# Substitutions in a minibinder designed against BlaI

The target was BlaI from Christensenella, a beta-lactamase repressor, possibly represented here by a single domain. The site was a mostly helical surface in the C-terminal half of the chain, where hydrophobic side chains lay among charged and polar ones.

Target sequence: MKMTLTGPEWSVMSALWGHEPQTLSEVIRTMGDSVDWSYTTYATYLSKLSKKGFVGFDLKGRDKFYYPLVEMDECIQAESKSLMEKLSGAGAKQLLVCMIREGNLSKEDQKELRALIDELSEGSE

Starting binder, 66 residues with two helices: MSKKELSKEKVEEFLIAMKALAINYKRLLEKRKELKKKGKKLSPKEIEIMRKQKEIIAEFLEVLSQ

Predicted complex (target, then binder):
């Protein structure tokens, strides 16, 4: 099955990987100020991820204890593969320009991406 | 007239995918280093993946510099 995630889904999964199992309250605390969500929004994303097969849970009394069903590395590989397929055809540069300029990339996002890419250059002698 | 040909969600998904691609490229570079210590090489499939990822990263940097 396809393992790509939306941005909000990535945030939830990132809170679970390495910190499982977690109740809803614990997920909210782990995610902290990383998102500006209502309590109900957290519950909705965990439910959607569970229906998609990314998240499981155990019931202990009235509480659900959530854990990931897929590894982070599997999701990273899926995202990379999906992007490479989208950018393998004619117009790849036009797509990149469109996403960067029309997408209004924040300076913070640009800085983060540039820093990650710079690490690759330093490591790839 | 609206400039909204791209949703905020699509741009966010693109950024996540670019970060994932960069991470995967870094992992292949690290794997190549470790294999070289053992006198081994990446598979031909992995070499082709690295080449494509390097090309995408280079194109992305070119667009950012404009």
């Amino acid at each position: 099955m396809k393992m790509t995630l939306t941005g909000p889904e990535w945030s939830v999964m990132s809170a679970l990987w390495g910190h499982e199992p977690q109740t809803l309250s614990e997920v909210i605390r782990t995610m902290g100020d990383s998102v500006d969500w209502s309590y109900t929004t957290y519950a909705t994303y965990l439910s959607k991820l569970s229906k998609k097969g990314f998240v499981g849970f155990d019931l202990k009394g009235r509480d659900k204890f959530y854990y990931p069903l897929v590894e982070m590395d599997e999701c990273i590989q899926a995202e990379s593969k999906s992007l490479m397929e989208k950018l393998s055809g004619a117009g790849a540069k036009q797509l990149l320009v469109c996403m960067i300029r029309e997408g209004n990339l924040s300076k913070e996002d640009q800085k983060e991406l540039r820093a990650l890419i710079d690490e690759l250059s330093e490591g790839s002698e | 007239m609206s400039k909204k040909e791209l949703s905020k969600e699509k741009v966010e998904e693109f950024l996540i995918a670019m970060k994932a691609l960069a991470i995967n490229y870094k992992r292949l570079l690290e794997k190549r280093k470790e294999l070289k210590k053992k006198g081994k090489k990446l598979s031909p499939k992995e070499i082709e993946i690295m080449r494509k990822q390097k090309e995408i990263i280079a194109e992305f940097l070119e667009v950012l510099s404009q």

All structures and outcomes were computational predictions, not laboratory measurements. Each candidate was built from and compared with the template, the best design up to that point. Substitutions always refer to the binder.

## 1. L29K

L29, in helix 1, rested against target S124. With lysine there, predicted binding was unchanged, and the template stood. K29 touched target E125 instead, while binder Y25 lost target L120. This peripheral position seemed to tolerate a charge.

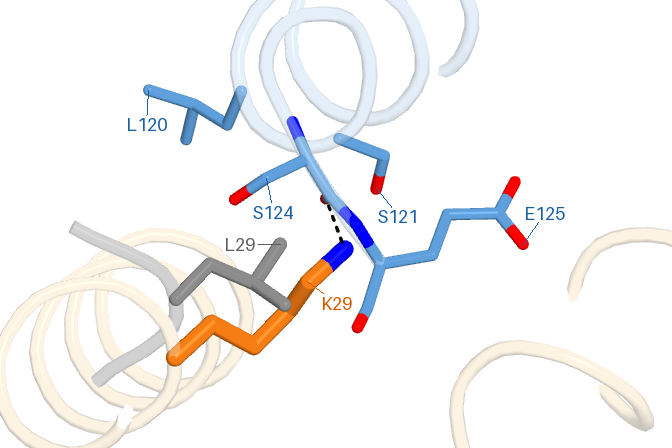
L29K near target L120, S124 and E125, with the old side chain gray, the new one orange and target residues blue. The close-ups each come from a single predicted structure, whose polar contacts are dashed; the discussion ignores those that don't recur across predictions.

## 2. A22L

A22, in helix 1, touched target L116. Leucine was predicted to stabilize the complex, and this candidate became the template. L22 kept that contact and reached target I117, probably burying hydrophobic surface that a methyl group could not cover.

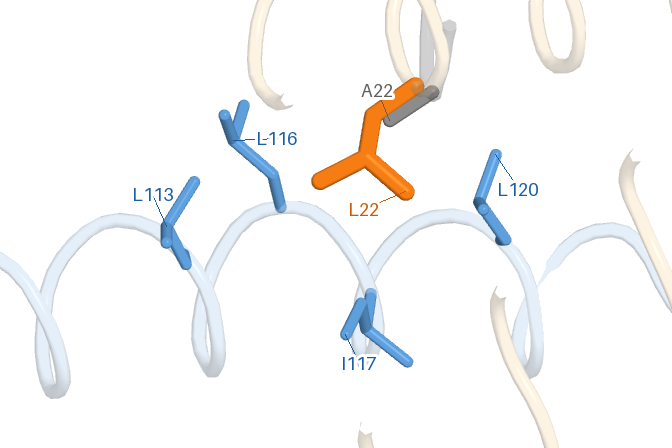
A22L with target L113, L116, I117 and L120.

## 3. K26L, I57L and V63I

K26 formed a salt bridge with target E119 and touched L120. In helix 2, I57 met target I117, while V63 lay against target K93, L96, V97 and I100, its backbone hydrogen-bonded to R101. Predicted binding was sharply reduced, and the candidate was dropped. It could not be placed reliably on the target, so neither new contacts nor a responsible substitution could be identified.

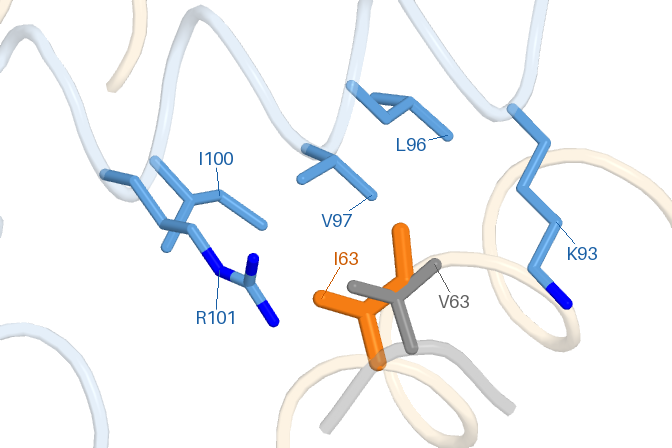
V63I with target K93, L96, V97, I100 and R101.

## 4. R27K

R27, in helix 1, formed a salt bridge with target D73. Lysine made a comparable predicted binder and was not adopted. K27 preserved both the positive charge and the bridge.

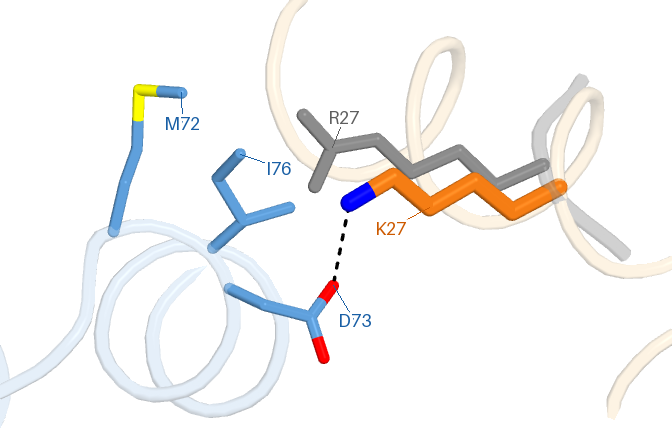
R27K with target M72, D73 and I76.

## 5. K3F

K3, in the N-terminal loop, had no persistent contact with the target. Phenylalanine was predicted to destabilize the complex and was discarded. F3 found no steady partner either, so the contacts did not explain the decline.

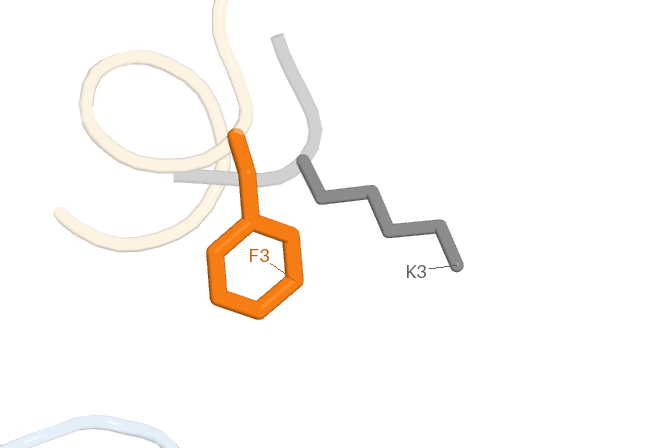
K3F, with no target residue close enough to draw.

## 6. R27H

Histidine replaced R27, the partner of target D73. Predicted binding was essentially unchanged, and arginine stayed. H27 made no lasting target contact, suggesting that the salt bridge contributed little.

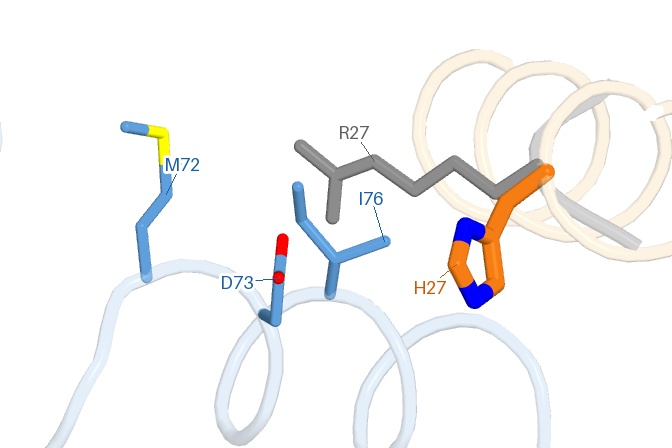
R27H with target M72, D73 and I76.

## 7. N24H

N24, in helix 1, lay against target S80. Histidine improved predicted binding and entered the template. H24 hydrogen-bonded to target S80 and also reached Q77; a larger ring that remained polar plausibly suited these polar neighbors. Elsewhere, binder V11 gained target M99, and binder V63 lost its backbone hydrogen bond.

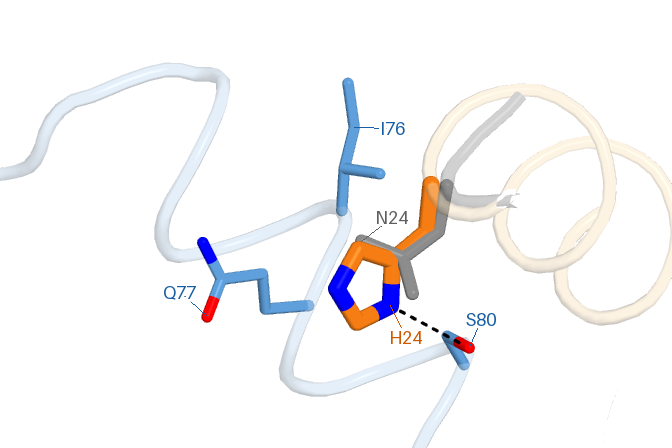
N24H with target I76, Q77 and S80.

## 8. F14Y

F14, in helix 1, sat among target L83, L96, M99 and L105. Tyrosine gave a much poorer predicted binder and was not kept. Y14 retained only target M99 from that group, touching K86 and L95 instead, and binder V11, L29 and E59 lost contacts. The hydroxyl may have been awkward to bury, shifting the ring at a cost to this particular template.

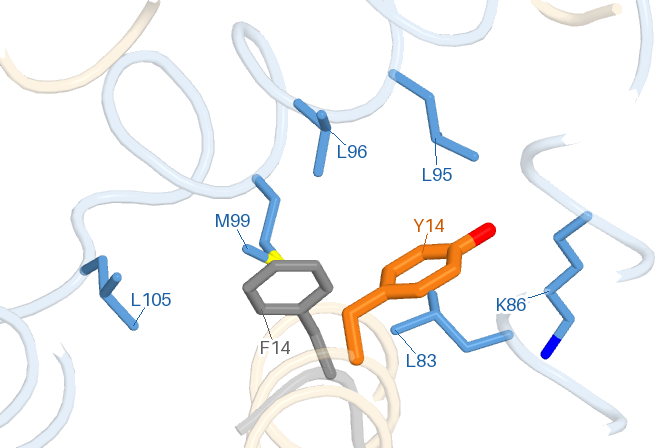
F14Y with target L83, K86, L95, L96, M99 and L105.

## 9. M1N

The N-terminal M1 made no steady target contact. Asparagine left predicted binding about the same, and the template was retained. N1 likewise stayed unengaged, as might be expected of a free terminus.

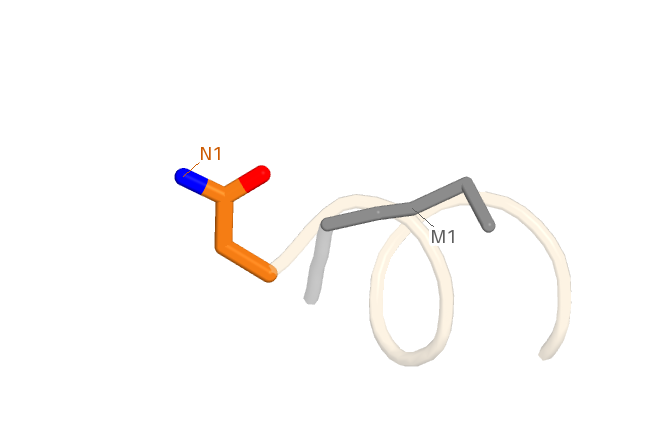
M1N, with the old binder laid onto the new pose and no target residue close enough to draw.

## 10. A20S

A20, in helix 1, touched target I76 and E79. Serine was predicted neither to stabilize nor to destabilize the complex, so alanine remained. S20 kept both contacts, apparently small enough to fit the same space.

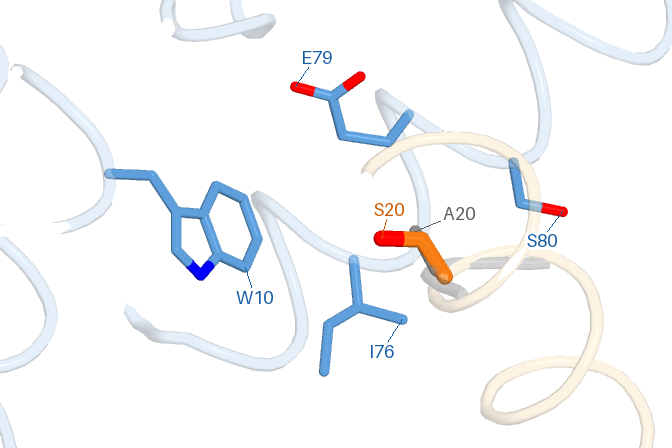
A20S with target W10, I76, E79 and S80.

## 11. M1N, F14Y and L61K

M1 had no steady partner, F14 contacted target L83, L96, M99 and L105, and L61 in helix 2 touched target I117. Together the substitutions improved predicted binding, and all three were carried forward.

N1 remained free, Y14 met target L95 and M99, and K61 still touched target I117, presumably through its aliphatic stem. Binder K19 gained target L116 and binder I57 gained L120, while binder F60 lost I100 and L113. Since F14Y alone had been strongly unfavorable and M1N neutral, L61K may have permitted a fit that accommodated tyrosine, but it was never tested alone.

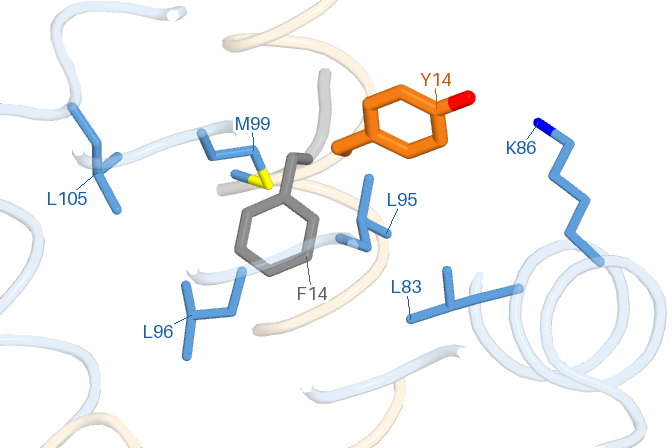
F14Y with target L83, K86, L95, L96, M99 and L105.

## 12. A17G and S65Y

A17, in helix 1, touched target L83; S65, in the C-terminal loop, had no stable contact. The pair was predicted to stabilize the complex and joined the template.

G17 only grazed target E79, S80 and L83. Y65 lay along target R114 and I117, hydrogen-bonding to D118 and the R114 backbone. Binder L6 and V11 engaged target N104, and binder E13 formed a salt bridge with target K86, although binder H24 lost its hydrogen bond. Tyrosine's ring and hydroxyl seemed well matched to this mixed surface, but its effect could not be separated from that of glycine.

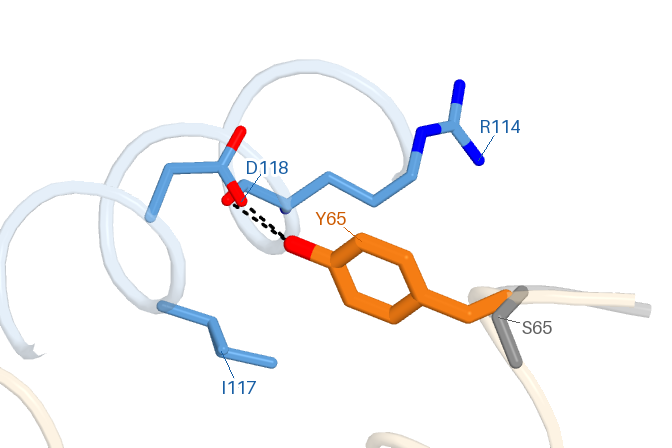
S65Y with target R114, I117 and D118.

## 13. K19V and V63M

K19, in helix 1, formed a salt bridge with target E112 and touched L116, while V63 contacted target K93, L96 and V97. The candidate was a poorer predicted binder and was set aside. V19 made no steady contact, and M63 exchanged target L96 for Q94, adding a backbone hydrogen bond to R101. Losing lysine's reach and charge, or valine's compact fit, could each have contributed.

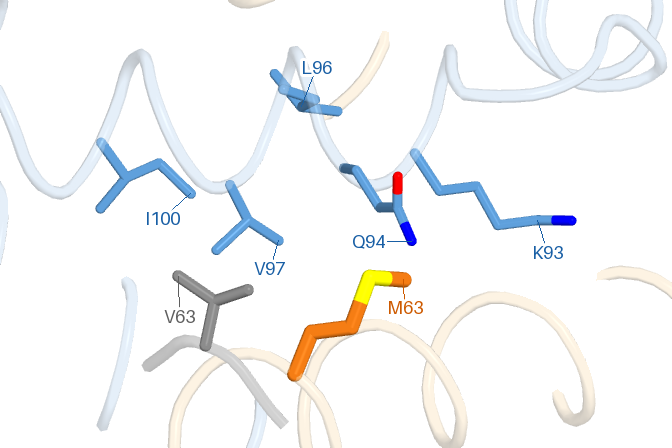
V63M with target K93, Q94, L96, V97 and I100.

## 14. Y14L, L22I and H24L

Y14 touched target L95 and M99, L22 touched target L116 and I117, and H24 touched target Q77. Predicted binding was reduced, so the template stood. All three replacements kept those partners, with I22 adding target L120 and L24 adding I76. However, binder M18 lost target L95 and L96, and binder L6 lost its backbone hydrogen bond to target N104. These indirect losses may have outweighed the gains.

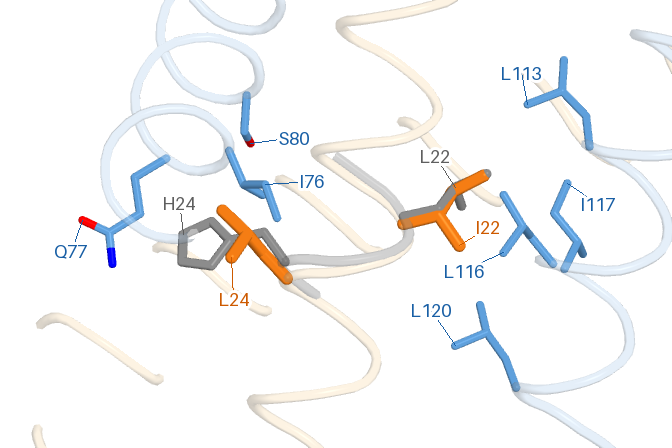
L22I and H24L with target I76, Q77, S80, L116, I117 and L120.

## 15. L22K, E59M and L64M

L22 rested on target L116 and I117. In helix 2, E59 hydrogen-bonded to the backbone of target A92 and K93, and L64 contacted target L96, Q110, L113 and R114. This combination was predicted to destabilize the complex severely and was rejected.

K22 formed a salt bridge with target E119 but left I117, M59 lacked the hydrogen bonds, and M64 shifted to target I100, R114 and I117. Binder M18 and L6 suffered the same losses as in candidate 14. The new bridge apparently could not offset the disturbed packing, though no single cause was isolated.

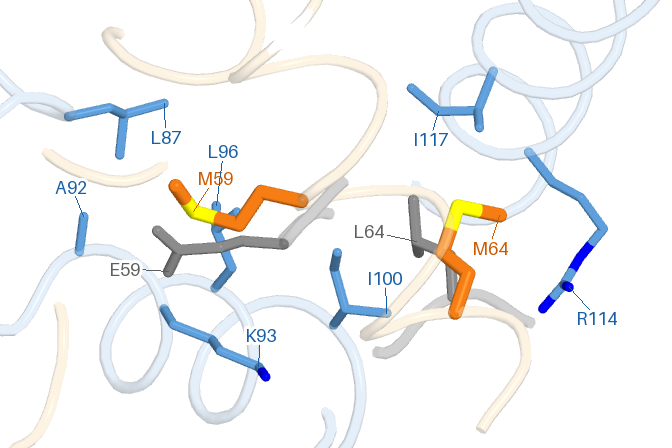
L64M and E59M with target A92, K93, L96, I100, R114 and I117.

## 16. L15I, R27Y and L29D

In helix 1, L15 contacted target L105, D109 and L113, R27 paired with target D73, and L29 just brushed target L120. A poorer predicted binder resulted, and nothing was carried forward. I15 traded target L113 for M99, Y27 and D29 had no steady partners, and binder L6 lost target C98, M99 and N104. Positions 27 and 29 had tolerated other changes, making isoleucine's different branching a plausible but unproven cause.

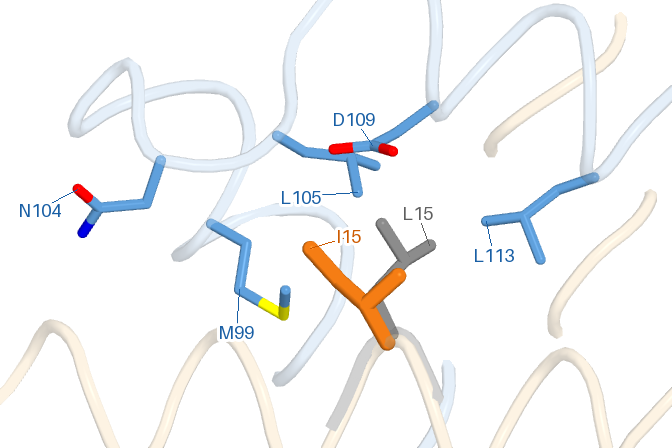
L15I with target M99, L105, D109 and L113.

## 17. L15E and L64I

L15 lay against target L105, D109 and L113, and L64 against target L96, Q110, L113 and R114. Predicted binding was greatly reduced, leaving the template in place. E15 lost target L113 and brought its negative charge close to D109, while I64 retained only target R114. Binder M18 again lost target L95 and L96. Charge repulsion and diminished hydrophobic packing may both have mattered.

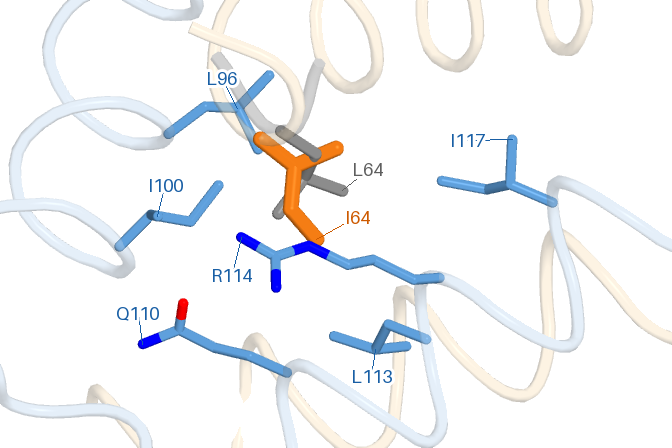
L64I with target L96, Q110, L113, R114 and I117.

## The final design and what BlaI favored

Candidate 12 was the best overall, carrying M1N, F14Y, A17G, A22L, N24H, L61K and S65Y. It was a far better predicted binder than the starting design, and its interface was modelled with confidence.

Final sequence: NSKKELSKEKVEEYLIGMKALLIHYKRLLEKRKELKKKGKKLSPKEIEIMRKQKEIIAEFKEVLYQ

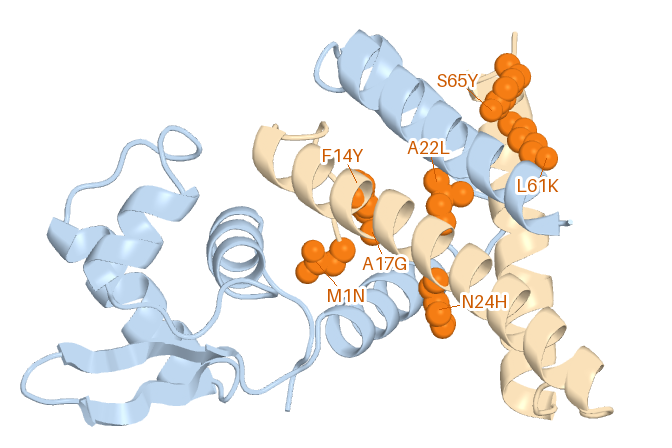
The final complex, with the target pale blue, the binder pale orange and side chains differing from the start as orange spheres.

The predictions favored a hydrophobic center: binder L15, M18, L21, L22, F60, V63 and L64 covered target L83, L95, L96, V97, L113, L116 and I117. Leucine at binder position 22 and histidine at 24, beside target Q77, were the individually supported gains. Tyrosine at 65, against target R114 and D118, was favored together with glycine at 17. Tyrosine at 14 was favored only in company with other changes.

Around this center, the preferred design paired binder E13, K19, K26 and E62 with target K86, E112, E119 and K93, respectively, and binder E59 hydrogen-bonded to the target backbone. Binder positions 1, 20, 27 and 29 tolerated the single substitutions tried, even loss of the bridge to target D73.

The predictions disfavored phenylalanine at binder position 3. On evidence from combined substitutions only, they also argued against an acid at 15, lysine at 22, removing the lysines at 19 and 26, and reshaping the branched side chains at 15, 63 and 64.